# Two Helices and a Loop: Recognition of an FBP Domain-Containing Protein by a Minibinder

## The partners and the site

The target is an FBP domain-containing protein from Aestuariimicrobium. The binder is a minibinder of 63 residues.

Target sequence: MKKLTADEIRASFVNCSKGVAQRLSLPDLDAQPWDDLDLLGWVDPSGSGTSYLVTEHPVHGSEDDSEPIGFVLRASKGSGVKRQSMCSLCLTVHSSSDVALMTAARPGAAGRAGNSRGNYLCADLGCSLYVRGLRQPARVQPHETITREVKVMRLRSNLTEFVERLAQE

Starting binder sequence: DKEEIIERIETARIKLSKKISRGDHEIQEDYIELLKNYKKFLKTGDAKKVLKYLKYVEKILLN

Co-folded model of the target and the binder:
């Protein structure tokens, strides 16, 4: 994805107030491997269980245009029944502590009414790095007989569908 | 036939992965187990175990 500025990131959020978007902590944007990212994800340093996901999303009615879209996520860990779990976006197999249920309040009135959407994701939101072999998960991965390029395309497809579900009011 | 079995496995794998991405976490262990048996089939050429798992997975995907 292209490198985003702090202003572009803060303006991209669709499921929080403008005040929350202006006050949230950003990661070091100059340190990010932008060319290897399909999404920019980070955990709020406060330990509150808040995470953030920003990605490029196609502009409706435009073939080649995209805009950044961002979501505030609430991360929760499962009950610990399973020893391992998969990320729904990249299908990386992790120990249960490295996967979190990430939920986003819906934008607009539905979100103010308490409606949310979610799925199980890499707890560090490092999906782009795992599929490219740039970050190694703690668990041995099952053999999928598909190329790295196909894994990246699968991640992008799953991410687009997930963002579409989160963005619905 | 080895090629037919591979095609059926790839079809099942894609369908399972899509269900996982859409929130069906109950089948992630079935996905992992299918891939384990697929790897053994590719290494040994013995289709018996992978075909048993494939039939089970194909039943799940019909529901």
């Amino acid at each position: 994805m292209k490198k985003l500025t702090a202003d572009e990131i803060r303006a991209s959020f669709v499921n929080c107030s403008k005040g929350v978007a202006q006050r949230l902590s950003l990661p070091d944007l100059d340190a990010q491997p932008w060319d290897d990212l399909d999404l920019l994800g980070w955990v709020d340093p406060s330990g509150s269980g808040t995470s953030y996901l920003v990605t490029e999303h196609p502009v409706h009615g435009s073939e080649d245009d995209s805009e950044p879209i961002g979501f505030v996520l609430r991360a929760s860990k499962g009950s610990g029944v399973k020893r391992q779990s998969m990320c729904s976006l990249c299908l990386t197999v992790h120990s249960s502590s490295d996967v979190a249920l990430m939920t986003a309040a819906r934008p607009g009135a539905a979100g103010r009414a308490g409606n949310s959407r979610g799925n199980y994701l890499c707890a560090d939101l490092g999906c782009s790095l795992y599929v490219r072999g740039l970050r190694q998960p703690a668990r041995v991965q099952p053999h999928e007989t598909i190329t790295r390029e196909v894994k990246v395309m699968r991640l992008r497809s799953n991410l687009t569908e997930f963002v579409e579900r989160l963005a619905q009011e | 036939d080895k090629e037919e079995i591979i095609e059926r496995i790839e079809t099942a794998r894609i369908k399972l992965s899509k269900k996982i991405s859409r929130g069906d976490h109950e089948i992630q262990e079935d996905y992992i187990e299918l891939l384990k048996n697929y790897k053994k089939f590719l290494k040994t050429g013995d289709a018996k175990k992978v075909l048993k798992y494939l039939k089970y997975v194909e039943k799940i995907l019909l529901n």

The site on the target is mixed in character. Its loops offer apolar side chains (Met86, Leu91, Val93, Pro142, Ile146) beside polar and charged ones (Gln84, Ser85, Ser88, His143, Glu144, Thr145). A strand contributes Asn119 and Tyr120, and a helix presents Arg154, Ser157, Asn158 and Glu161.

The binder meets this surface with its first two helices and the loop between them. In the starting design, helix 1 used Lys18, Ser21 and Arg22 near the target's Asn158 and Glu161. Helix 2 laid Gln28, Tyr31, Ile32, Leu35 and Tyr38 along the target's loops.

Both the structures and the rankings described here were computed, not measured; each complex was predicted and then judged at its interface. Each mutant was compared with the template, the best design so far, which at first was the starting design.

## The connecting loop and helix 2

The first mutant carried two substitutions, H25Q in the loop and L35R in helix 2. It ranked far worse than the template, which was kept. In the template, binder His25 sat against the target's Tyr120 and made a backbone hydrogen bond to Lys82, while Leu35 rested on Pro142 and Glu144. For the mutant, the model could not settle on a trustworthy placement. A charged arginine may suit the apolar surface of Pro142 poorly, but the two changes were not separated.

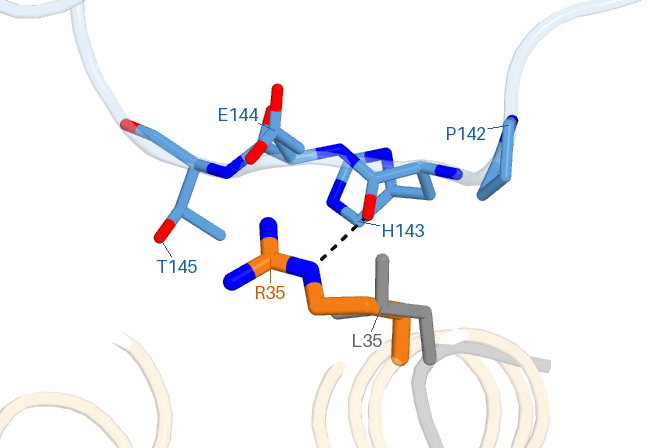
Close-up of L35R near the target's Pro142, His143, Glu144 and Thr145, with the old side chain in gray, the new one in orange and the target's residues in blue. Each close-up shows one of several predicted models, with close polar atoms joined by dashes; the text goes by what most predictions agree on, which may be fewer bonds.

Near the start of helix 2, the next mutant had a single substitution, Q28E. It ranked better, was more likely to bind, by the model, and became the template. Gln28 had touched only the target's Met86, with a side-chain hydrogen bond to that residue's backbone. Glu28 kept this bond, added others to Ser85 and its backbone, and lay against Gln84, Ser85 and Met86. The negative charge probably suits this polar stretch of loop. Binder Ile20 also gained contact with Met86 and Leu91, although Tyr31 lost its contacts with Leu91 and Glu144.

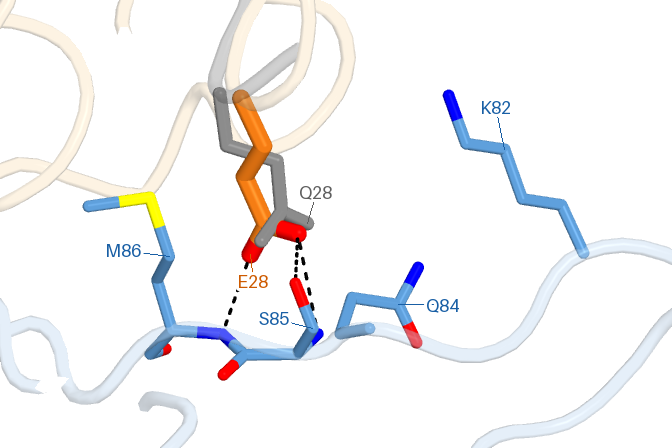
Close-up of Q28E beside the target's Lys82, Gln84, Ser85 and Met86.

## The end of helix 1 and the middle of helix 2

Two neighbors at the end of helix 1 changed together in the next mutant, S21G and R22G. It ranked worse, and the template stayed as it was. Ser21 had made a backbone hydrogen bond to the target's Asn119 and rested on Asn158; Arg22 had formed a salt bridge with Glu161. Both glycines made only slight contact with the target. Glycine has no side chain to fill the space or carry charge, which probably contributed, but the pair leaves each residue's share unknown.

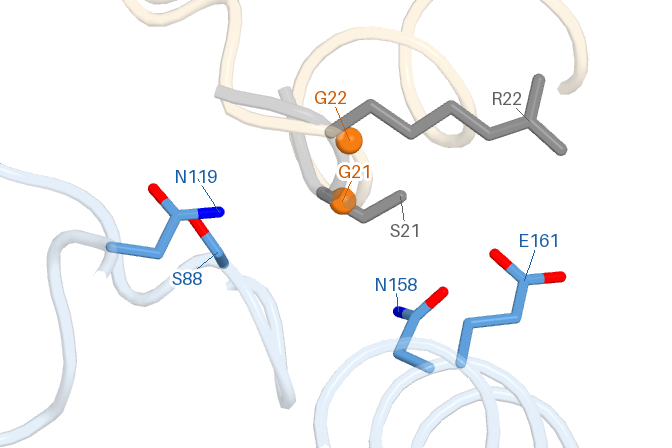
Close-up of S21G and R22G near the target's Ser88, Asn119, Asn158 and Glu161.

The following mutant paired S17T in helix 1 with L35M in helix 2. This one ranked better, and both substitutions passed into the template. Ser17 had merely grazed the target's Leu91 and Arg154, whereas Thr17 settled against Leu91. Met35 kept the contact with Pro142 but not the one with Glu144. Elsewhere, binder Arg13 gained a salt bridge with Glu144, and His25 a hydrogen bond to Ser88. Threonine's extra methyl group may have helped at Leu91, though the result belongs to the pair.

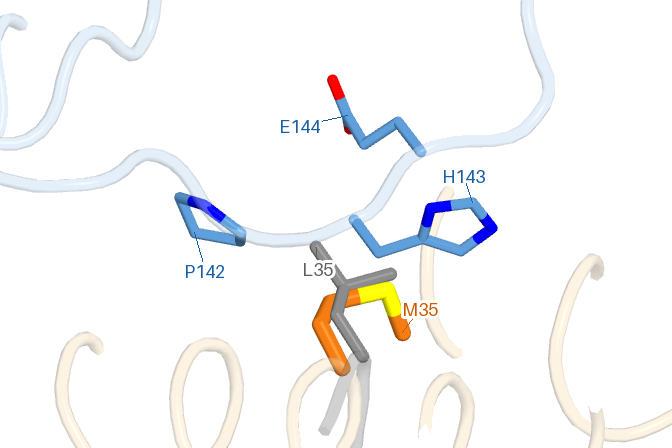
Close-up of L35M near the target's Pro142, His143 and Glu144.

Y31F, tested alone, removed one hydroxyl group from the middle of helix 2. The mutant ranked far worse and was not carried forward. Tyr31 had rested on the target's Met86 and Pro142 while hydrogen bonding to Glu144. In the mutant the whole binder shifted, and Phe31 lay against Val150 instead. Since phenylalanine keeps the aromatic ring, the lost hydroxyl, and with it the bond to Glu144, is the likeliest cause.

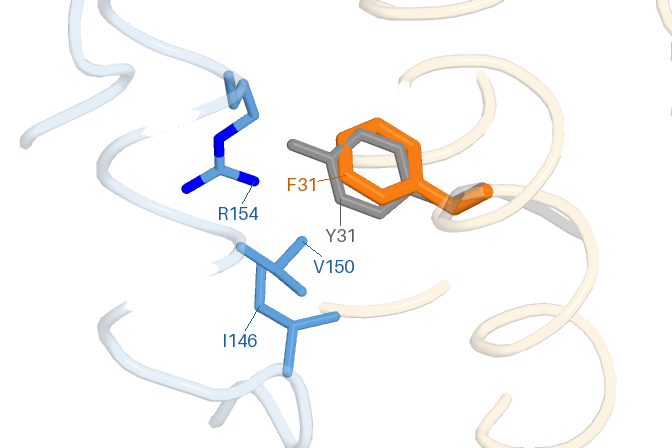
Close-up of Y31F near the target's Ile146, Val150 and Arg154, with the old binder laid onto the new pose.

## The far part of helix 2 and the core of helix 1

Two adjacent residues of helix 2 were replaced next, through N37L and Y38Q. The mutant ranked better, and it became the template with both substitutions in place. Residue 37 had no steady contact with the target before or after. At position 38, Tyr had sat against Thr145, while Gln made a side-chain hydrogen bond to the backbone of His143. Arg13 also reached Ile146 and Met35 regained Glu144, but binder Glu10 lost its hydrogen bond to Thr145. The new polar contact may account for part of the gain; what Leu37 added cannot be read from the contacts.

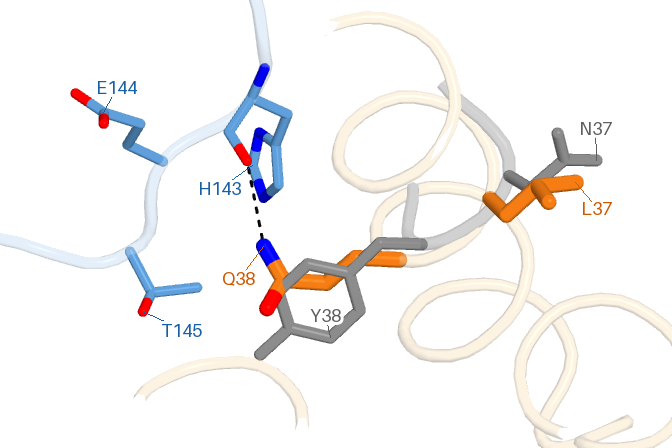
Close-up of N37L and Y38Q near the target's His143, Glu144 and Thr145.

In helix 1, I20Q was tried by itself. It ranked far worse than the template, which was retained. Ile20 had lain against the target's Met86 and Leu91, and its backbone had hydrogen bonded to Ser88. With Gln20, no placement of the binder was predicted with confidence. A polar amide is probably a poor substitute for an apolar side chain between methionine and leucine.

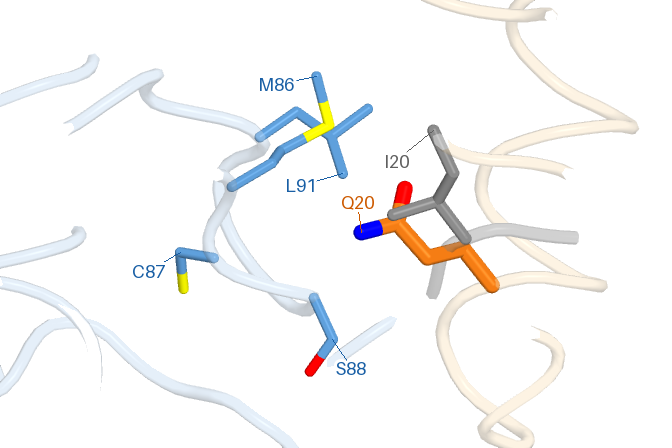
Close-up of I20Q near the target's Met86, Cys87, Ser88 and Leu91.

## Along the face of helix 2

The next mutant combined E28D and I32V, each of which shortens a side chain by one carbon. It ranked worse, so Glu28 and Ile32 remained. Asp28 still hydrogen bonded to the backbones of the target's Ser85 and Met86, but it lost the further bond to Ser85 and its contact with Gln84. Val32 touched Val93 but no longer Met86. The bonds from Lys18 to Asn158 and from Gln38 to the backbone of His143 were lost as well. Reduced reach is a reasonable explanation, though the two changes cannot be told apart.

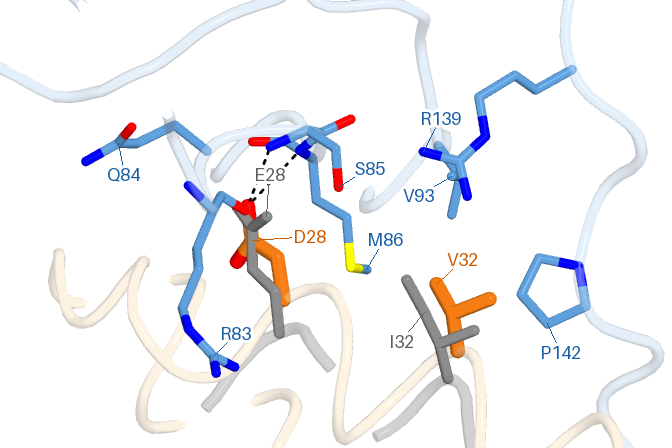
Close-up of E28D and I32V near the target's Arg83, Gln84, Ser85, Met86, Val93, Arg139 and Pro142.

L42F put an aromatic ring farther along the same helix. The mutant ranked about level with the template and was not adopted. Leu42 had scarcely met the target's His143 and Thr145, while Phe42 lay against both. Glu10 recovered its hydrogen bond to Thr145, and Met35 lost its contact with Glu144. The larger side chain found more surface, yet the contacts do not show why this brought no predicted advantage.

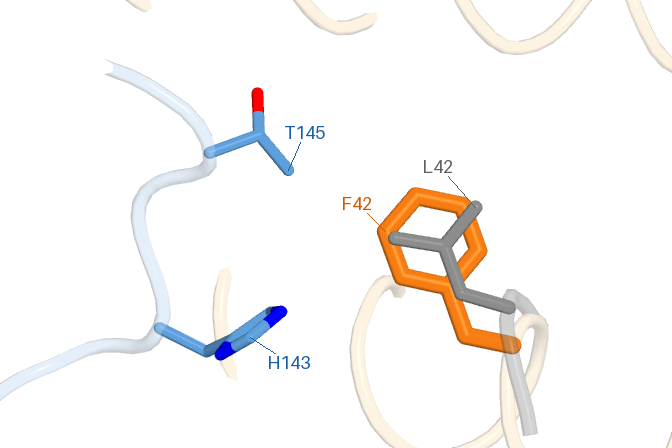
Close-up of L42F near the target's His143 and Thr145.

K39Q then exchanged a charged side chain for a neutral one. Its ranking was practically unchanged, and the template kept Lys39. Both Lys39 and Gln39 rested on the target's His143; the only other difference was the loss of contact between Met35 and Glu144. The positive charge probably matters little here, since the neutral side chain kept the same neighbor.

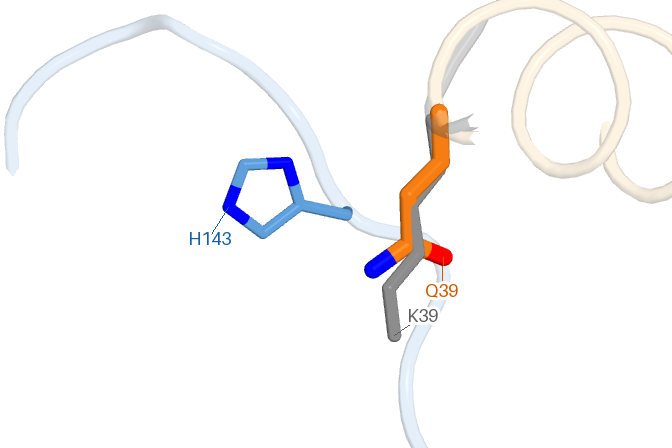
Close-up of K39Q beside the target's His143.

The middle of helix 2 was tested again with Y31R. This mutant ranked far worse, and Tyr31 stayed in the template. There, Tyr31 touched the target's Met86, Pro142 and Glu144 and hydrogen bonded to Glu144. The model gave no reliable pose for the arginine version. Although arginine's charge is opposite to that of Glu144, it lacks the aromatic ring that rested on Met86 and Pro142, which may be why it failed to substitute.

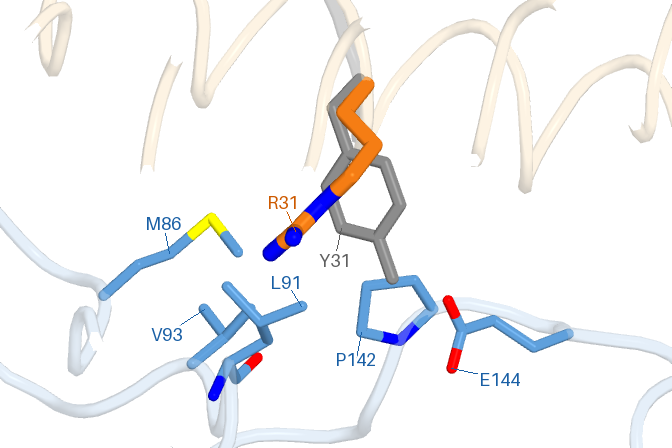
Close-up of Y31R near the target's Met86, Leu91, Val93, Pro142 and Glu144, with the mutant laid onto the earlier design's pose.

## The outer contacts of both helices

The next mutant joined R22H in helix 1 to Q38A in helix 2. It ranked far worse and was set aside. Arg22 had held its salt bridge with the target's Glu161, and Gln38 its hydrogen bond to the backbone of His143; neither replacement kept a steady contact. Lys18 and Ser21 also lost touch with Asn158, and His25 lost its bond to Ser88. Two polar links went at once, a likely reason for the drop, but this mutant cannot say which mattered more.

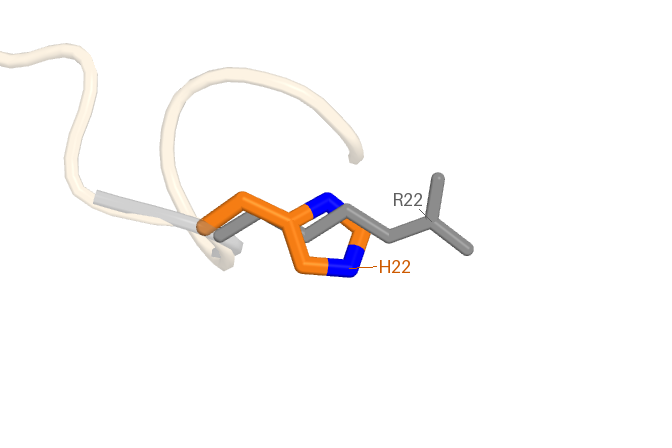
Close-up of R22H with the old binder laid onto the new pose; no target residue is close enough to be drawn.

G23A in the loop came together with E28A in helix 2. The result ranked far worse, and the template was unchanged. Gly23 had only brushed the target's Asn119, whereas Glu28 had made its full set of contacts with Gln84, Ser85 and Met86. No dependable pose emerged for the mutant. Alanine cannot replace glutamate's charged group, which may explain much of the loss, but an effect of Ala23 is not excluded.

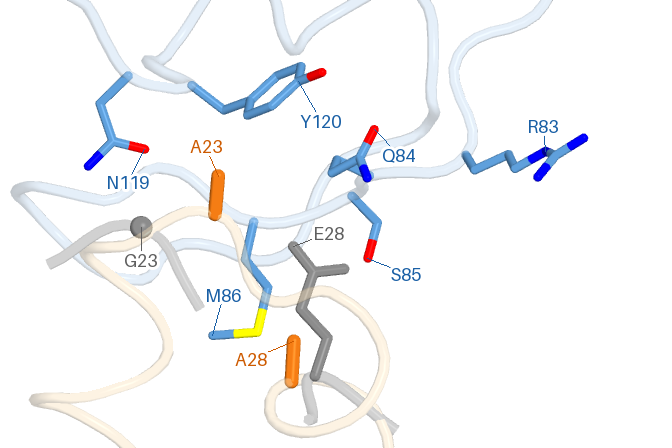
Close-up of G23A and E28A near the target's Arg83, Gln84, Ser85, Met86, Asn119 and Tyr120, with the mutant laid onto the earlier design's pose.

K18R kept a positive charge in helix 1 while changing the group that carries it. The mutant ranked about the same, so Lys18 was left in place. Lys18 had hydrogen bonded to the target's Asn158; Arg18 made no steady contact, and Ser21 also moved away from Asn158. These contacts therefore seem to add little to the predicted ranking.

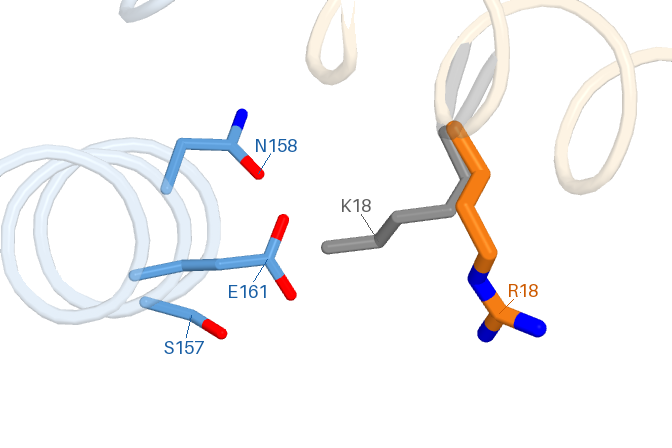
Close-up of K18R near the target's Ser157, Asn158 and Glu161.

R22H appeared again, now with M35V. The pair ranked far worse and was not carried forward. His22 hydrogen bonded to the target's Glu161 in place of arginine's salt bridge, and Val35 still touched Pro142, His143 and Glu144, as Met35 had. Arg13 lost its contacts with the side chains of Glu144 and Ile146, though no loss of its salt bridge was seen. The surviving contacts do not explain so large a drop, nor do they divide it between the two changes.

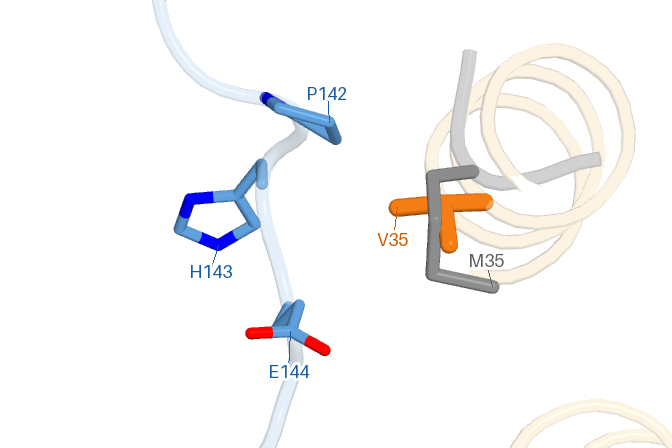
Close-up of M35V near the target's Pro142, His143 and Glu144.

Q38A was next examined alone. It ranked far worse than the template, so Gln38 was kept. The side-chain hydrogen bond to the backbone of the target's His143 disappeared, and Ala38 made no steady contact of its own. Glu28 also drew away from Gln84, and Met35 from Glu144. Alanine's small, apolar side chain cannot form the lost bond, the likeliest reason for the drop. The earlier R22H and Q38A pair could thus have failed through Ala38 alone, which leaves His22 unresolved.

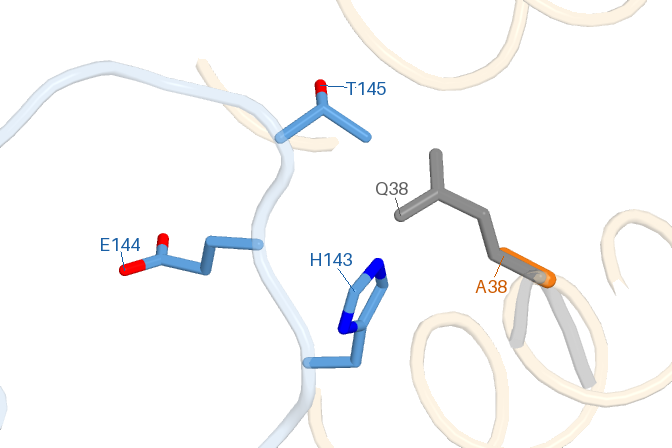
Close-up of Q38A near the target's His143, Glu144 and Thr145.

R22K gave position 22 a different positively charged side chain. The mutant ranked about the same, and Arg22 remained. Lys22 made only light contact with the target's Glu161 and Asn119, without the salt bridge, and Lys18 lost its bond to Asn158. A positive charge near Glu161 may be enough, even without a close pairing.

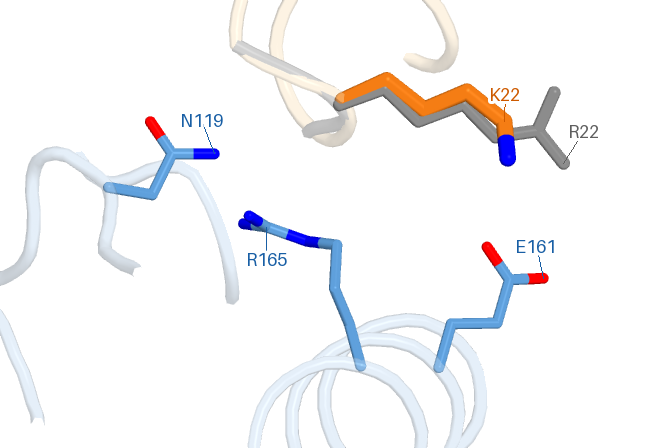
Close-up of R22K near the target's Asn119, Glu161 and Arg165.

Another mutant brought S21G together with M35R. It ranked far worse, and neither change was adopted. Ser21 had made its backbone hydrogen bond to the target's Asn119 and rested on Asn158; Met35 had covered Pro142, His143 and Glu144. Once more the model produced no pose worth trusting. Introducing charge beside Pro142 is a plausible cause, as it was for L35R, but both arginines were tested alongside another substitution.

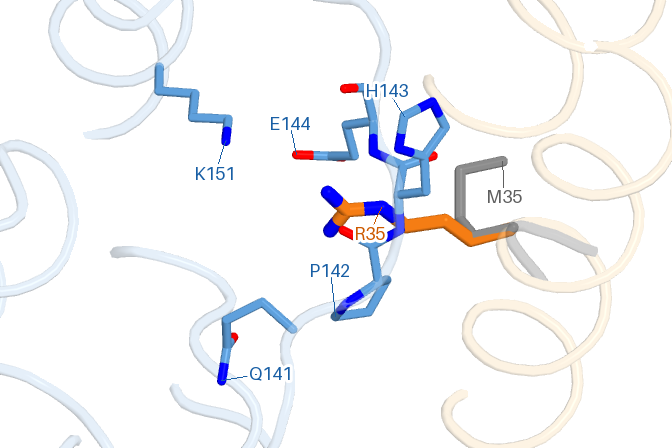
Close-up of M35R near the target's Gln141, Pro142, His143, Glu144 and Lys151, with the mutant laid onto the earlier design's pose.

## The assembled interface

The overall best was the template formed when N37L and Y38Q were added. It carries S17T, Q28E, L35M, N37L and Y38Q, and it ranked far better than the starting design, with a confidently predicted interface.

Final binder sequence: DKEEIIERIETARIKLTKKISRGDHEIEEDYIELMKLQKKFLKTGDAKKVLKYLKYVEKILLN

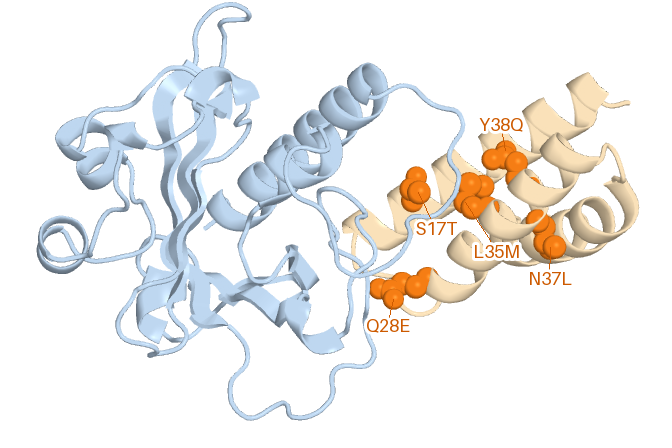
The whole final complex, with the target in pale blue, the binder in pale orange and the side chains that differ from the start shown as orange spheres.

## What this target wants from a binder

The predictions favor a binder that covers the target's apolar loop residues while meeting the polar groups between them. Position 20 needs an apolar side chain against Met86 and Leu91; isoleucine served, and glutamine alone was costly. Position 31 needs tyrosine, both ring and hydroxyl, since phenylalanine and arginine each ranked far worse by themselves.

At position 28, glutamate is favored for the loop from Gln84 to Met86. Its advantage over glutamine was isolated, while aspartate and alanine fell behind only in pairs. At position 38, glutamine clearly outranked alanine, consistent with a useful bond to the backbone of His143. Its advantage over tyrosine is less certain, because N37L came with it.

Position 35 appears to want an uncharged, apolar side chain over Pro142. Methionine is the predicted choice, but its gain over leucine was shared with S17T, and the poor results with arginine and valine all came from pairs. Threonine at position 17, against Leu91, carries the same doubt. Isoleucine at position 32 spans Met86 and Val93; valine was tried only beside E28D.

Near Glu161, position 22 seems to want a positive charge. Arginine and lysine ranked alike, while glycine and histidine were tested only in pairs. Serine is the safer choice at position 21, as glycine appeared in two poorly ranked pairs. Positions 18, 39 and 42 tolerated the single changes tried, so they offer some freedom.

What the predictions advise against is a polar amide at position 20, loss of the tyrosine at 31 or loss of the hydrogen-bonding side chain at 38. With less certainty, they also disfavor arginine at 35 and shortened side chains at 28 and 32. More contact was not always better: phenylalanine at 42 touched more of the target and gained nothing in the ranking.